Engineer: The target is a methyltransferase from Eubacteriales, possibly just one domain: MDKVLVEIQVPAINEVYDAFIPVDVQLGQVTELVGRLVEKLSDGNFRFSNTTVLCNAETGNIYDINIVVEELKIKNGSRFILI

The starting binder is an antibody Fv: VH: QVQLVQSGAEVKKPGSSVKVSCKASGYNINQAWMHWVRQAPGQGLEWIGYIVPLKDYTEYNQKFKDKATITADESTNTAYMELSSLRSEDTAVYYCARADEYNIYWGQGTLVTVSS VL: DIQMTQSPSTLSASVGDRVTITCSASSSVYSLHWYQQKPGKAPKLLIYTNSNLQSGVPARFSGSGSGTEFTLTISSLQPDDFATYYCHQPDPLRFTFGQGTKVEVK

A model of the two together, with the target as the first chain:
């Protein structure tokens, strides 16, 4: 399974995390994977929920959960914002 | 086409408050962040804060943390910024703005004048 | 936290002059935008992501630079170009503007 190393910025707790994400899944699945990982790593200071969203780090635009990661043309070091 | 239309100019007395609206069309405000920026007479552009309407999540420039309150109403596709305890130095044009990959869409600006 | 410093603050020029405005960032930025603003108007985007010319902007405008040092150039100043210019760092977490450069008639 191909993966890419990305940076996850979490403004609510002022933290940044690195995460490997698979490229062949939809962003809805990535959002859950990353959200639960950050919840665990933050000892619950960040809480994943059904309203948790992944945003473009350059614009703040919220990604459509149905987009497959591969369609975003991302590379190692690409940045996202988790809210 | 994305358009941001702001409420009209306001003249206010010191100590009062004002609520500026920013109605979006051409997209749903839950799809993006909304920034607020001000420009005092003869001065540059100054970022106030943003809202992520889908999450009702806000962040503020430290300078404005006790001055501005940013909200949004999904049902009317409108963002708001309220300024409290107005003083003469709050006189400025206030803009809402939404970033896109290739553009930033600005409201037309709302002049708020604070005088006795 | 990022600070954006423009130079010069004010520039006097004549029609036909080559105008250069610089923007220095206190730390590296991924992208930088340039805006033009005329009195009573919202800012107008000229250059996005360092060097890309926005649709409808005349080719006499160009942007260059990366990292911490950026330049806006007007190759041959026209009457419509007398305005104030801002650099802008669009990262939504650090949404920041330079203090502005006023280009005025000599």
């Amino acid at each position: 399974m191909d993966k890419v190393l990305v940076e996850i910025q979490v403004p609510a707790i002022n933290e940044v995390y690195d995460a490997f994400i698979p490229v062949d899944v939809q962003l809805g699945q990535v959002t859950e994977l990353v959200g639960r990982l950050v919840e665990k790593l933050s000892d619950g200071n960040f809480r994943f929920s059904n309203t948790t969203v992944l945003c473009n780090a350059e614009t703040g635009n919220i990604y459509d959960i149905n987009i497959v990661v591969e369609e975003l043309k991302i590379k190692n070091g690409s940045r996202f914002i988790l809210i | 086409q994305v358009q941001l239309v702001q409420s009209g100019a306001e003249v206010k007395k010191p100590g009062s408050s004002v609520k500026v609206s920013c109605k979006a069309s051409g997209y749903n405000i839950n799809q993006a962040w909304m920034h607020w920026v001000r420009q005092a007479p003869g001065q540059g552009l100054e970022w106030i804060g943003y809202i992520v309407p889908l999450k009702d999540y806000t962040e503020y420039n430290q300078k404005f943390k006790d001055k501005a309150t940013i909200t949004a109403d999904e049902s009317t596709n409108t963002a708001y910024m309220e300024l409290s305890s107005l003083r003469s130095e709050d006189t400025a044009v206030y803009y809402c703005a939404r970033a896109d990959e290739y553009n930033i869409y600005w409201g037309q600006g709302t002049l708020v004048t604070v005088s006795s | 936290d990022i600070q954006m410093t423009q130079s010069p603050s004010t520039l006097s020029a004549s029609v036909g002059d080559r105008v250069t405005i610089t923007c220095s960032a206190s730390s590296s930025v991924y992208s930088l935008h340039w805006y033009q603003q005329k009195p009573g108007k919202a800012p107008k985007l000229l250059i996005y992501t360092n060097s890309n010319l926005q649709s409808g902007v005349p080719a006499r405008f160009s942007g260059s630079g990366s990292g911490t040092e950026f330049t806006l150039t007007i190759s041959s100043l026209q009457p419509d170009d007398f305005a104030t210019y801002y650099c802008h760092q669009p990262d939504p977490l650090r949404f920041t503007f330079g203090q502005g450069t006023k280009v005025e008639v000599k």

Where does it sit?

Analyst: On strands bearing the target's Val53, Cys55, Arg79, Ile81 and Ile83, and on loops including Pro11–Ala12 and Ala57–Asp64. Binder residues are marked HC or LC, for heavy or light chain, and numbered sequentially along each; unmarked residues are the target's. Every structure is modelled, and every binding outcome is a prediction drawn from it, not a measurement.

Engineer: HC Gln31 pairs backbones with Ile62, HC Leu54 rests against Ile62, and HC Lys55 hydrogen-bonds to Thr51 while touching Val53 and Ile83. Do HC Gln31→Arg, Leu54→Ile and Lys55→Thr disrupt association with the target?

Analyst: No, predicted association is promoted, and this becomes the template for further swaps. HC Ile54 meets Val53 and HC Trp33 gains Ile62, but several hydrogen bonds disappear, so the contacts don't readily explain the gain.

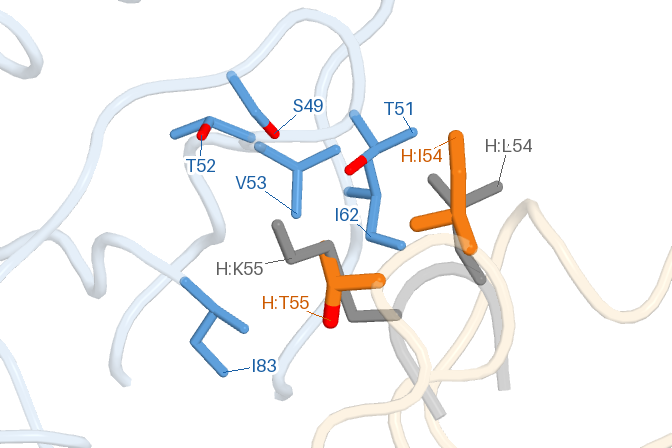
HC Lys55→Thr and Leu54→Ile near Thr51, Val53 and Ile62, with old side chains gray, new ones orange and target residues blue. Throughout, dashed lines are the polar contacts of just the one model drawn; the text counts only contacts that most of the models share.

Engineer: HC Arg31 grazes Ile62, HC Ile54 meets Val53, and LC Leu32 has no lasting contact. Would HC Arg31→Gln, HC Ile54→Leu and LC Leu32→Val tighten or loosen the grip?

Analyst: Loosen it, by prediction. The backbone bond to Ile62 returns, but HC Trp33 loses Ile62 and HC Tyr57 loses Pro11, which may outweigh it.

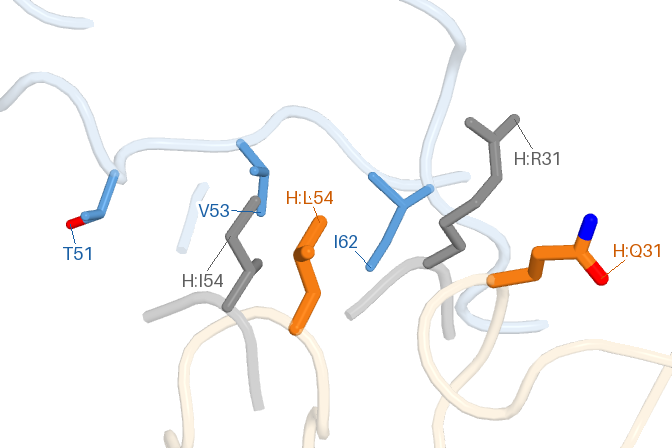
HC Ile54→Leu and Arg31→Gln near Val53 and Ile62.

Engineer: HC Val52 lies against Ile83 and HC Ile54 against Val53, while HC Ile104 has no steady partner. Do HC Val52→Ile, Ile54→Leu and Ile104→Met make a better binder?

Analyst: No, a far worse one is predicted. HC Ile52 keeps Ile83, and HC Leu54 moves onto Ile62, which HC Trp33 again loses. That hardly explains so large a drop.

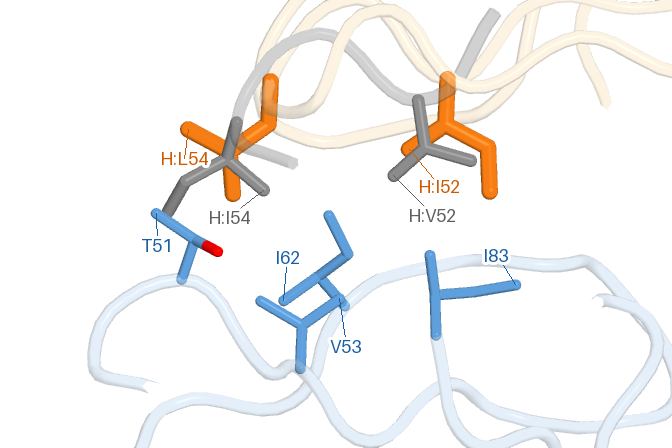
HC Ile54→Leu and Val52→Ile near Val53, Ile62 and Ile83.

Engineer: HC Ala32 skims Ile62, and HC Thr55 touches Ile83. HC Trp33 covers Cys55, Gly60, Ile62, Ile81 and Ile83, hydrogen-bonding to Gly60's backbone. Do HC Ala32→Ser, Trp33→Phe and Thr55→Lys disrupt association?

Analyst: No, modelled association is promoted, and all three enter the template. HC Phe33 keeps most of the packing without the hydrogen bond, HC Ser32 meets Asn61, HC Lys55 bonds to Thr51, and HC Arg31 bonds to Ile62's backbone. The smaller ring may let its neighbours settle, though no swap can be credited alone.

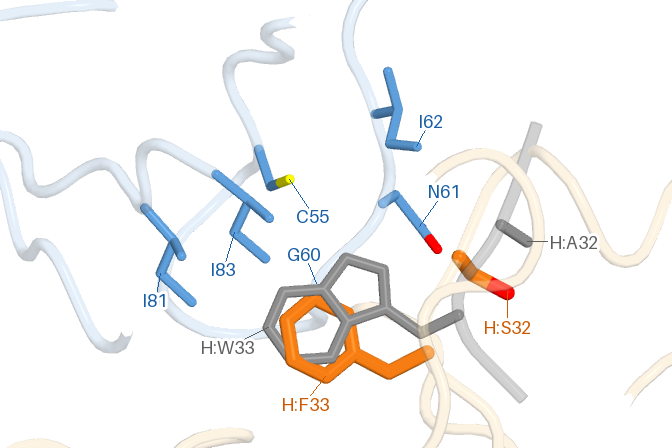
HC Trp33→Phe and Ala32→Ser near Cys55, Gly60, Asn61 and Ile81.

Engineer: HC Ala99 brushes Thr59 and Asn61. Would HC Ala99→Gly tighten or loosen the grip?

Analyst: Tighten it, the prediction says, so glycine joins the template. It brushes the same residues, and LC Pro92 loses Ala57 and Gly60. Contacts don't explain the gain; perhaps removing the methyl lets the binder's loop relax.

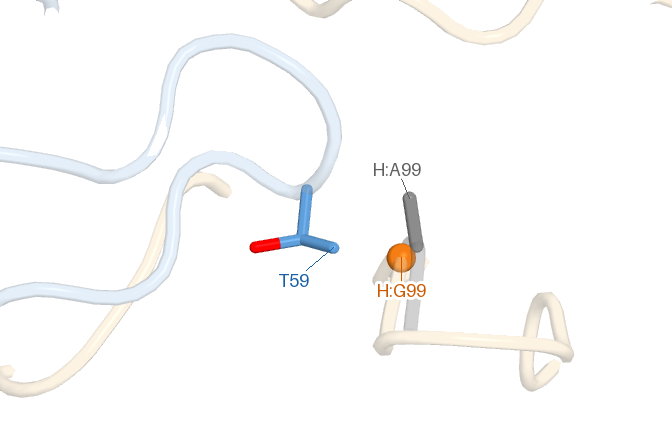
HC Ala99→Gly beside Thr59.

Engineer: HC Lys55 bonds to Thr51, HC Glu101 grazes Thr59, and LC Tyr30 leans on Arg79. Do HC Lys55→Val, HC Glu101→Val and LC Tyr30→His make a better binder?

Analyst: No, a much worse one, as computed. The new residues all pack against those same partners, but valine's side chain cannot hydrogen-bond to Thr51, which may contribute.

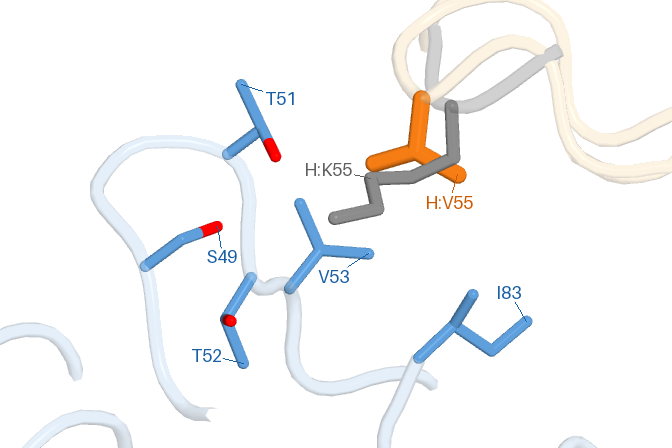
HC Lys55→Val near Thr51, Val53 and Ile83.

Engineer: HC Tyr57 covers Pro11, Ala12 and Ile83 and bonds to Ala12's backbone. HC Glu59 skims Pro11, and LC Asp91 forms a salt bridge with Arg79. Do HC Tyr57→Trp, HC Glu59→Phe and LC Asp91→Tyr disrupt association?

Analyst: Yes, predicted association is severely disrupted, and no reliable pose emerges. Three bulkier side chains and the loss of the charge facing Arg79 are plausible causes.

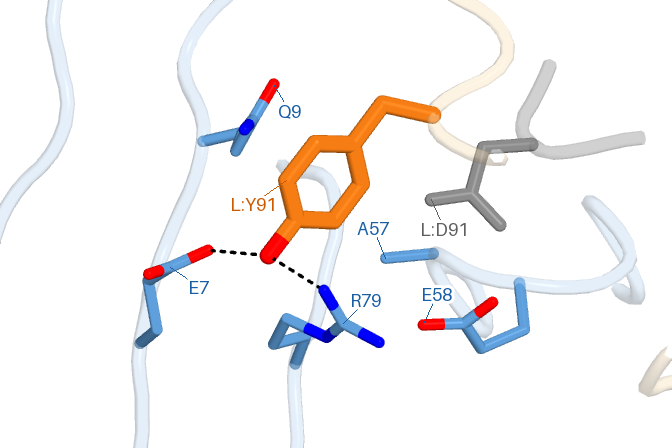
LC Asp91→Tyr near Gln9, Glu58 and Arg79.

Engineer: HC Asn30 lightly touches Ile62, as HC Tyr50 does Pro11, and HC Tyr57 holds Ala12. Would HC Asn30→Ser, Tyr50→Glu and Tyr57→Val tighten or loosen the grip?

Analyst: Loosen it greatly, by prediction, leaving the binder's placement uncertain. Removing two rings near Pro11 probably strips cover from that nonpolar patch.

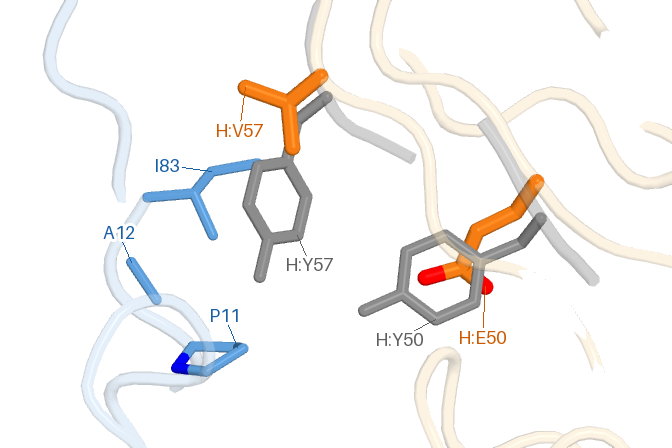
HC Tyr57→Val and Tyr50→Glu near Pro11, Ala12 and Ile83.

Engineer: HC Phe33 covers Cys55, Gly60, Ile81 and Ile83, HC Arg98 bonds to Asn61, and HC Gly99 brushes Thr59 and Asn61. Do HC Phe33→Pro, Arg98→Asn and Gly99→Ala make a better binder?

Analyst: No, a worse one is expected. HC Pro33 reaches only Thr59 and Gly60, and HC Asn98 has no stable contact. Uncovering the hydrophobic strands probably hurts, as may undoing the favorable glycine swap.

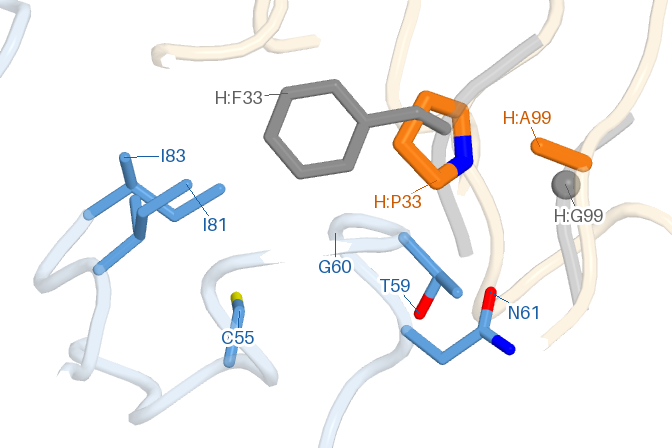
HC Phe33→Pro and Gly99→Ala near Cys55, Thr59, Gly60 and Ile81.

Engineer: HC Asn30 only just reaches Ile62. Does HC Asn30→Thr disrupt association?

Analyst: Yes, modelled association is disrupted. Threonine makes the same faint contact, so the interface offers no explanation; its branched side chain might suit the loop less well.

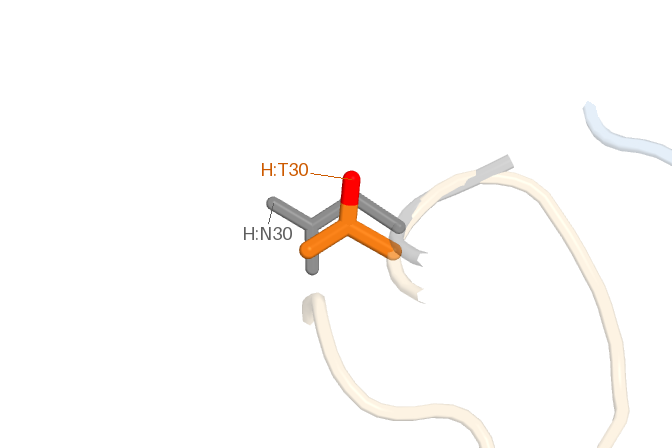
HC Asn30→Thr, with no target residue close enough to draw.

Engineer: HC Tyr57 spans Pro11, Ala12 and Ile83, HC Gly99 skims Thr59 and Asn61, and LC Pro92 rests on Glu58, Thr59 and Ile81. Would HC Tyr57→Met, HC Gly99→Gln and LC Pro92→Asn tighten or loosen the grip?

Analyst: Loosen it sharply, in the prediction. The binder shifts, with LC Asn92 bonding to Gln9, Arg79 and Ala57, and HC Gln99 to Thr59. However, HC Met57 keeps only Ile83, HC Phe33 loses Ile81, and HC Arg31 loses its bonds to Ile62. The new hydrogen bonds apparently cannot repay those losses.

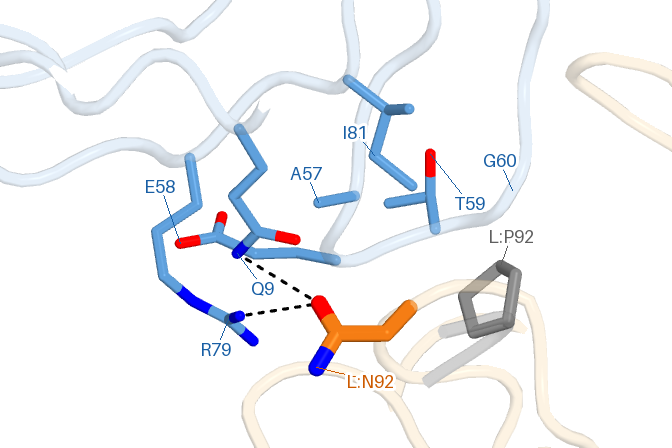
LC Pro92→Asn near Gln9, Ala57 and Arg79.

Engineer: HC Asp100 bonds to Asn61, HC Glu101 grazes Thr59, and LC Tyr30 lies against Arg79. Do HC Asp100→Pro, HC Glu101→Pro and LC Tyr30→Phe make a better binder?

Analyst: No, a far worse one is predicted, with no trustworthy pose. Consecutive prolines may distort the loop, besides removing a partner for Asn61.

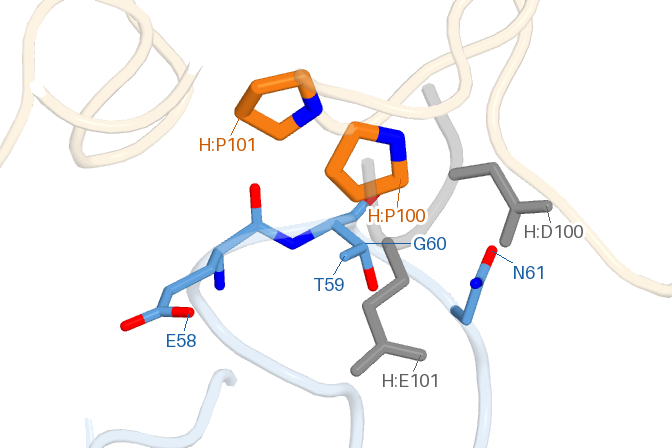
HC Asp100→Pro and Glu101→Pro, laid onto the template's pose near Thr59 and Asn61.

Engineer: HC Asn30 brushes Ile62, HC Arg31 bonds to the backbones of Ile62 and Tyr63, and HC Lys55 bonds to Thr51. Do HC Asn30→Thr, Arg31→Gln and Lys55→Thr disrupt association?

Analyst: Yes, computed association is badly disrupted. HC Gln31 keeps only the backbone pairing with Ile62, and HC Thr55 touches Thr51 without bonding. These losses probably compound the cost of HC Thr30.

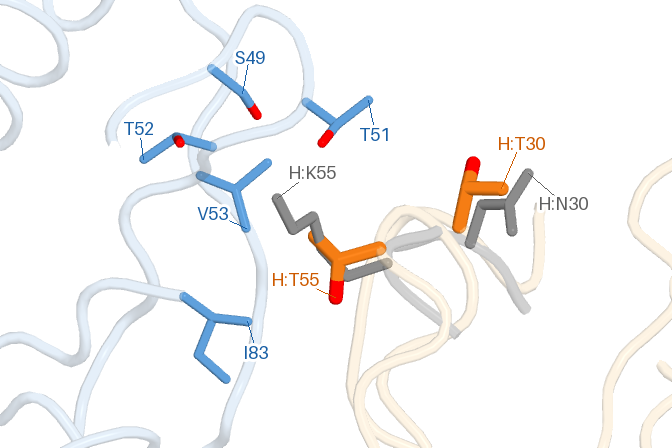
HC Lys55→Thr and Asn30→Thr, shown with Thr51, Val53 and Ile83.

Engineer: HC Arg31 holds Ile62 and Tyr63, LC Tyr30 meets Arg79, and LC Leu93 covers Gln9, Pro11 and Ile81. Would HC Arg31→Phe, LC Tyr30→Asp and LC Leu93→Ile tighten or loosen the grip?

Analyst: Loosen it greatly, as modelled, although LC Asp30 gains a salt bridge to Arg79 and LC Ile93 keeps the same partners. HC Phe33 retains Ile62 but lacks arginine's side-chain hydrogen bonds, a possible cause.

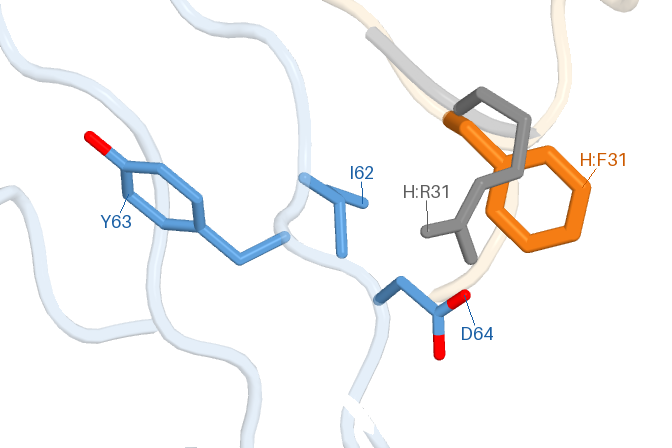
HC Arg31→Phe near Ile62, Tyr63 and Asp64.

Engineer: HC Ile54 now only skims Val53 and Ile62. Does HC Ile54→Leu make a better binder?

Analyst: No, it's predicted to be about the same, so the template stays. Leucine sits more firmly against Ile62, but either side chain seems acceptable.

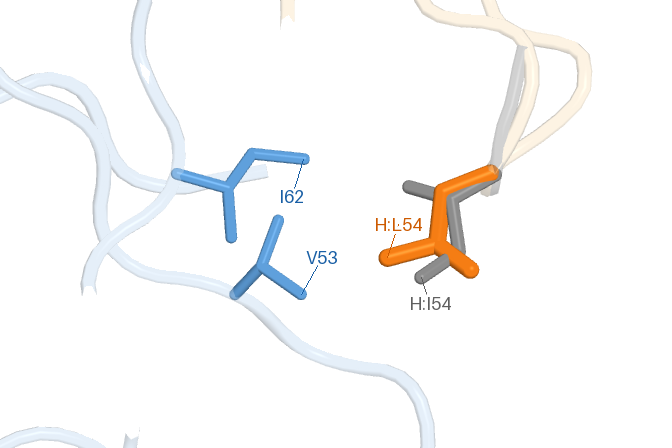
HC Ile54→Leu near Val53 and Ile62.

Engineer: With HC Arg31 bonded to Ile62 and Tyr63, HC Lys55 to Thr51, and LC Tyr30 against Arg79, do HC Arg31→Gln, HC Lys55→Thr and LC Tyr30→His disrupt association?

Analyst: Yes, predicted association is disrupted. Both HC positions lose their side-chain hydrogen bonds, and LC His30 merely grazes Glu58. A new bond from HC Tyr57 to Pro11 apparently doesn't compensate.

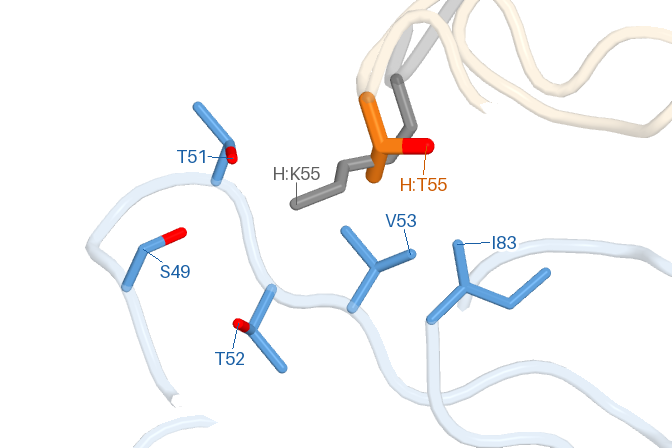
HC Lys55→Thr near Thr51, Val53 and Ile83.

Engineer: Which design comes out best?

Analyst: The template carrying HC Gln31→Arg, Ala32→Ser, Trp33→Phe, Leu54→Ile and Ala99→Gly. Its interface is confidently modelled, and it is predicted to bind far better than the start: VH: QVQLVQSGAEVKKPGSSVKVSCKASGYNINRSFMHWVRQAPGQGLEWIGYIVPIKDYTEYNQKFKDKATITADESTNTAYMELSSLRSEDTAVYYCARGDEYNIYWGQGTLVTVSS VL: DIQMTQSPSTLSASVGDRVTITCSASSSVYSLHWYQQKPGKAPKLLIYTNSNLQSGVPARFSGSGSGTEFTLTISSLQPDDFATYYCHQPDPLRFTFGQGTKVEVK

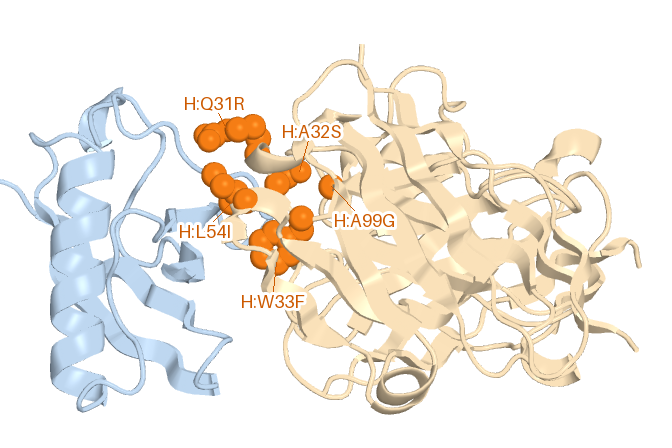
The final complex, target pale blue and binder pale orange, with side chains that differ from the start as orange spheres.

Engineer: What does this target want from a binder?

Analyst: The predictions favor a nonpolar centre: HC Phe33 over Cys55, Ile81 and Ile83, HC Tyr57 across Pro11 and Ala12, and support from HC Val52, LC Pro92 and LC Leu93. Around it, they favor long hydrogen-bond donors, HC Arg31 for the Ile62–Tyr63 backbone and, in this setting, HC Lys55 for Thr51. HC Arg98 and Asp100 hold Asn61, while LC Asp91 and Tyr30 give Arg79 an opposite charge and a ring.

Most of that is inferred from contacts and combined swaps. Single swaps favor glycine over alanine at HC 99 and asparagine over threonine at HC 30, and accept isoleucine or leucine at HC 54. The predictions discourage combinations that replace HC Tyr57, put prolines in the HC loops, or trade central packing for extra polar contacts.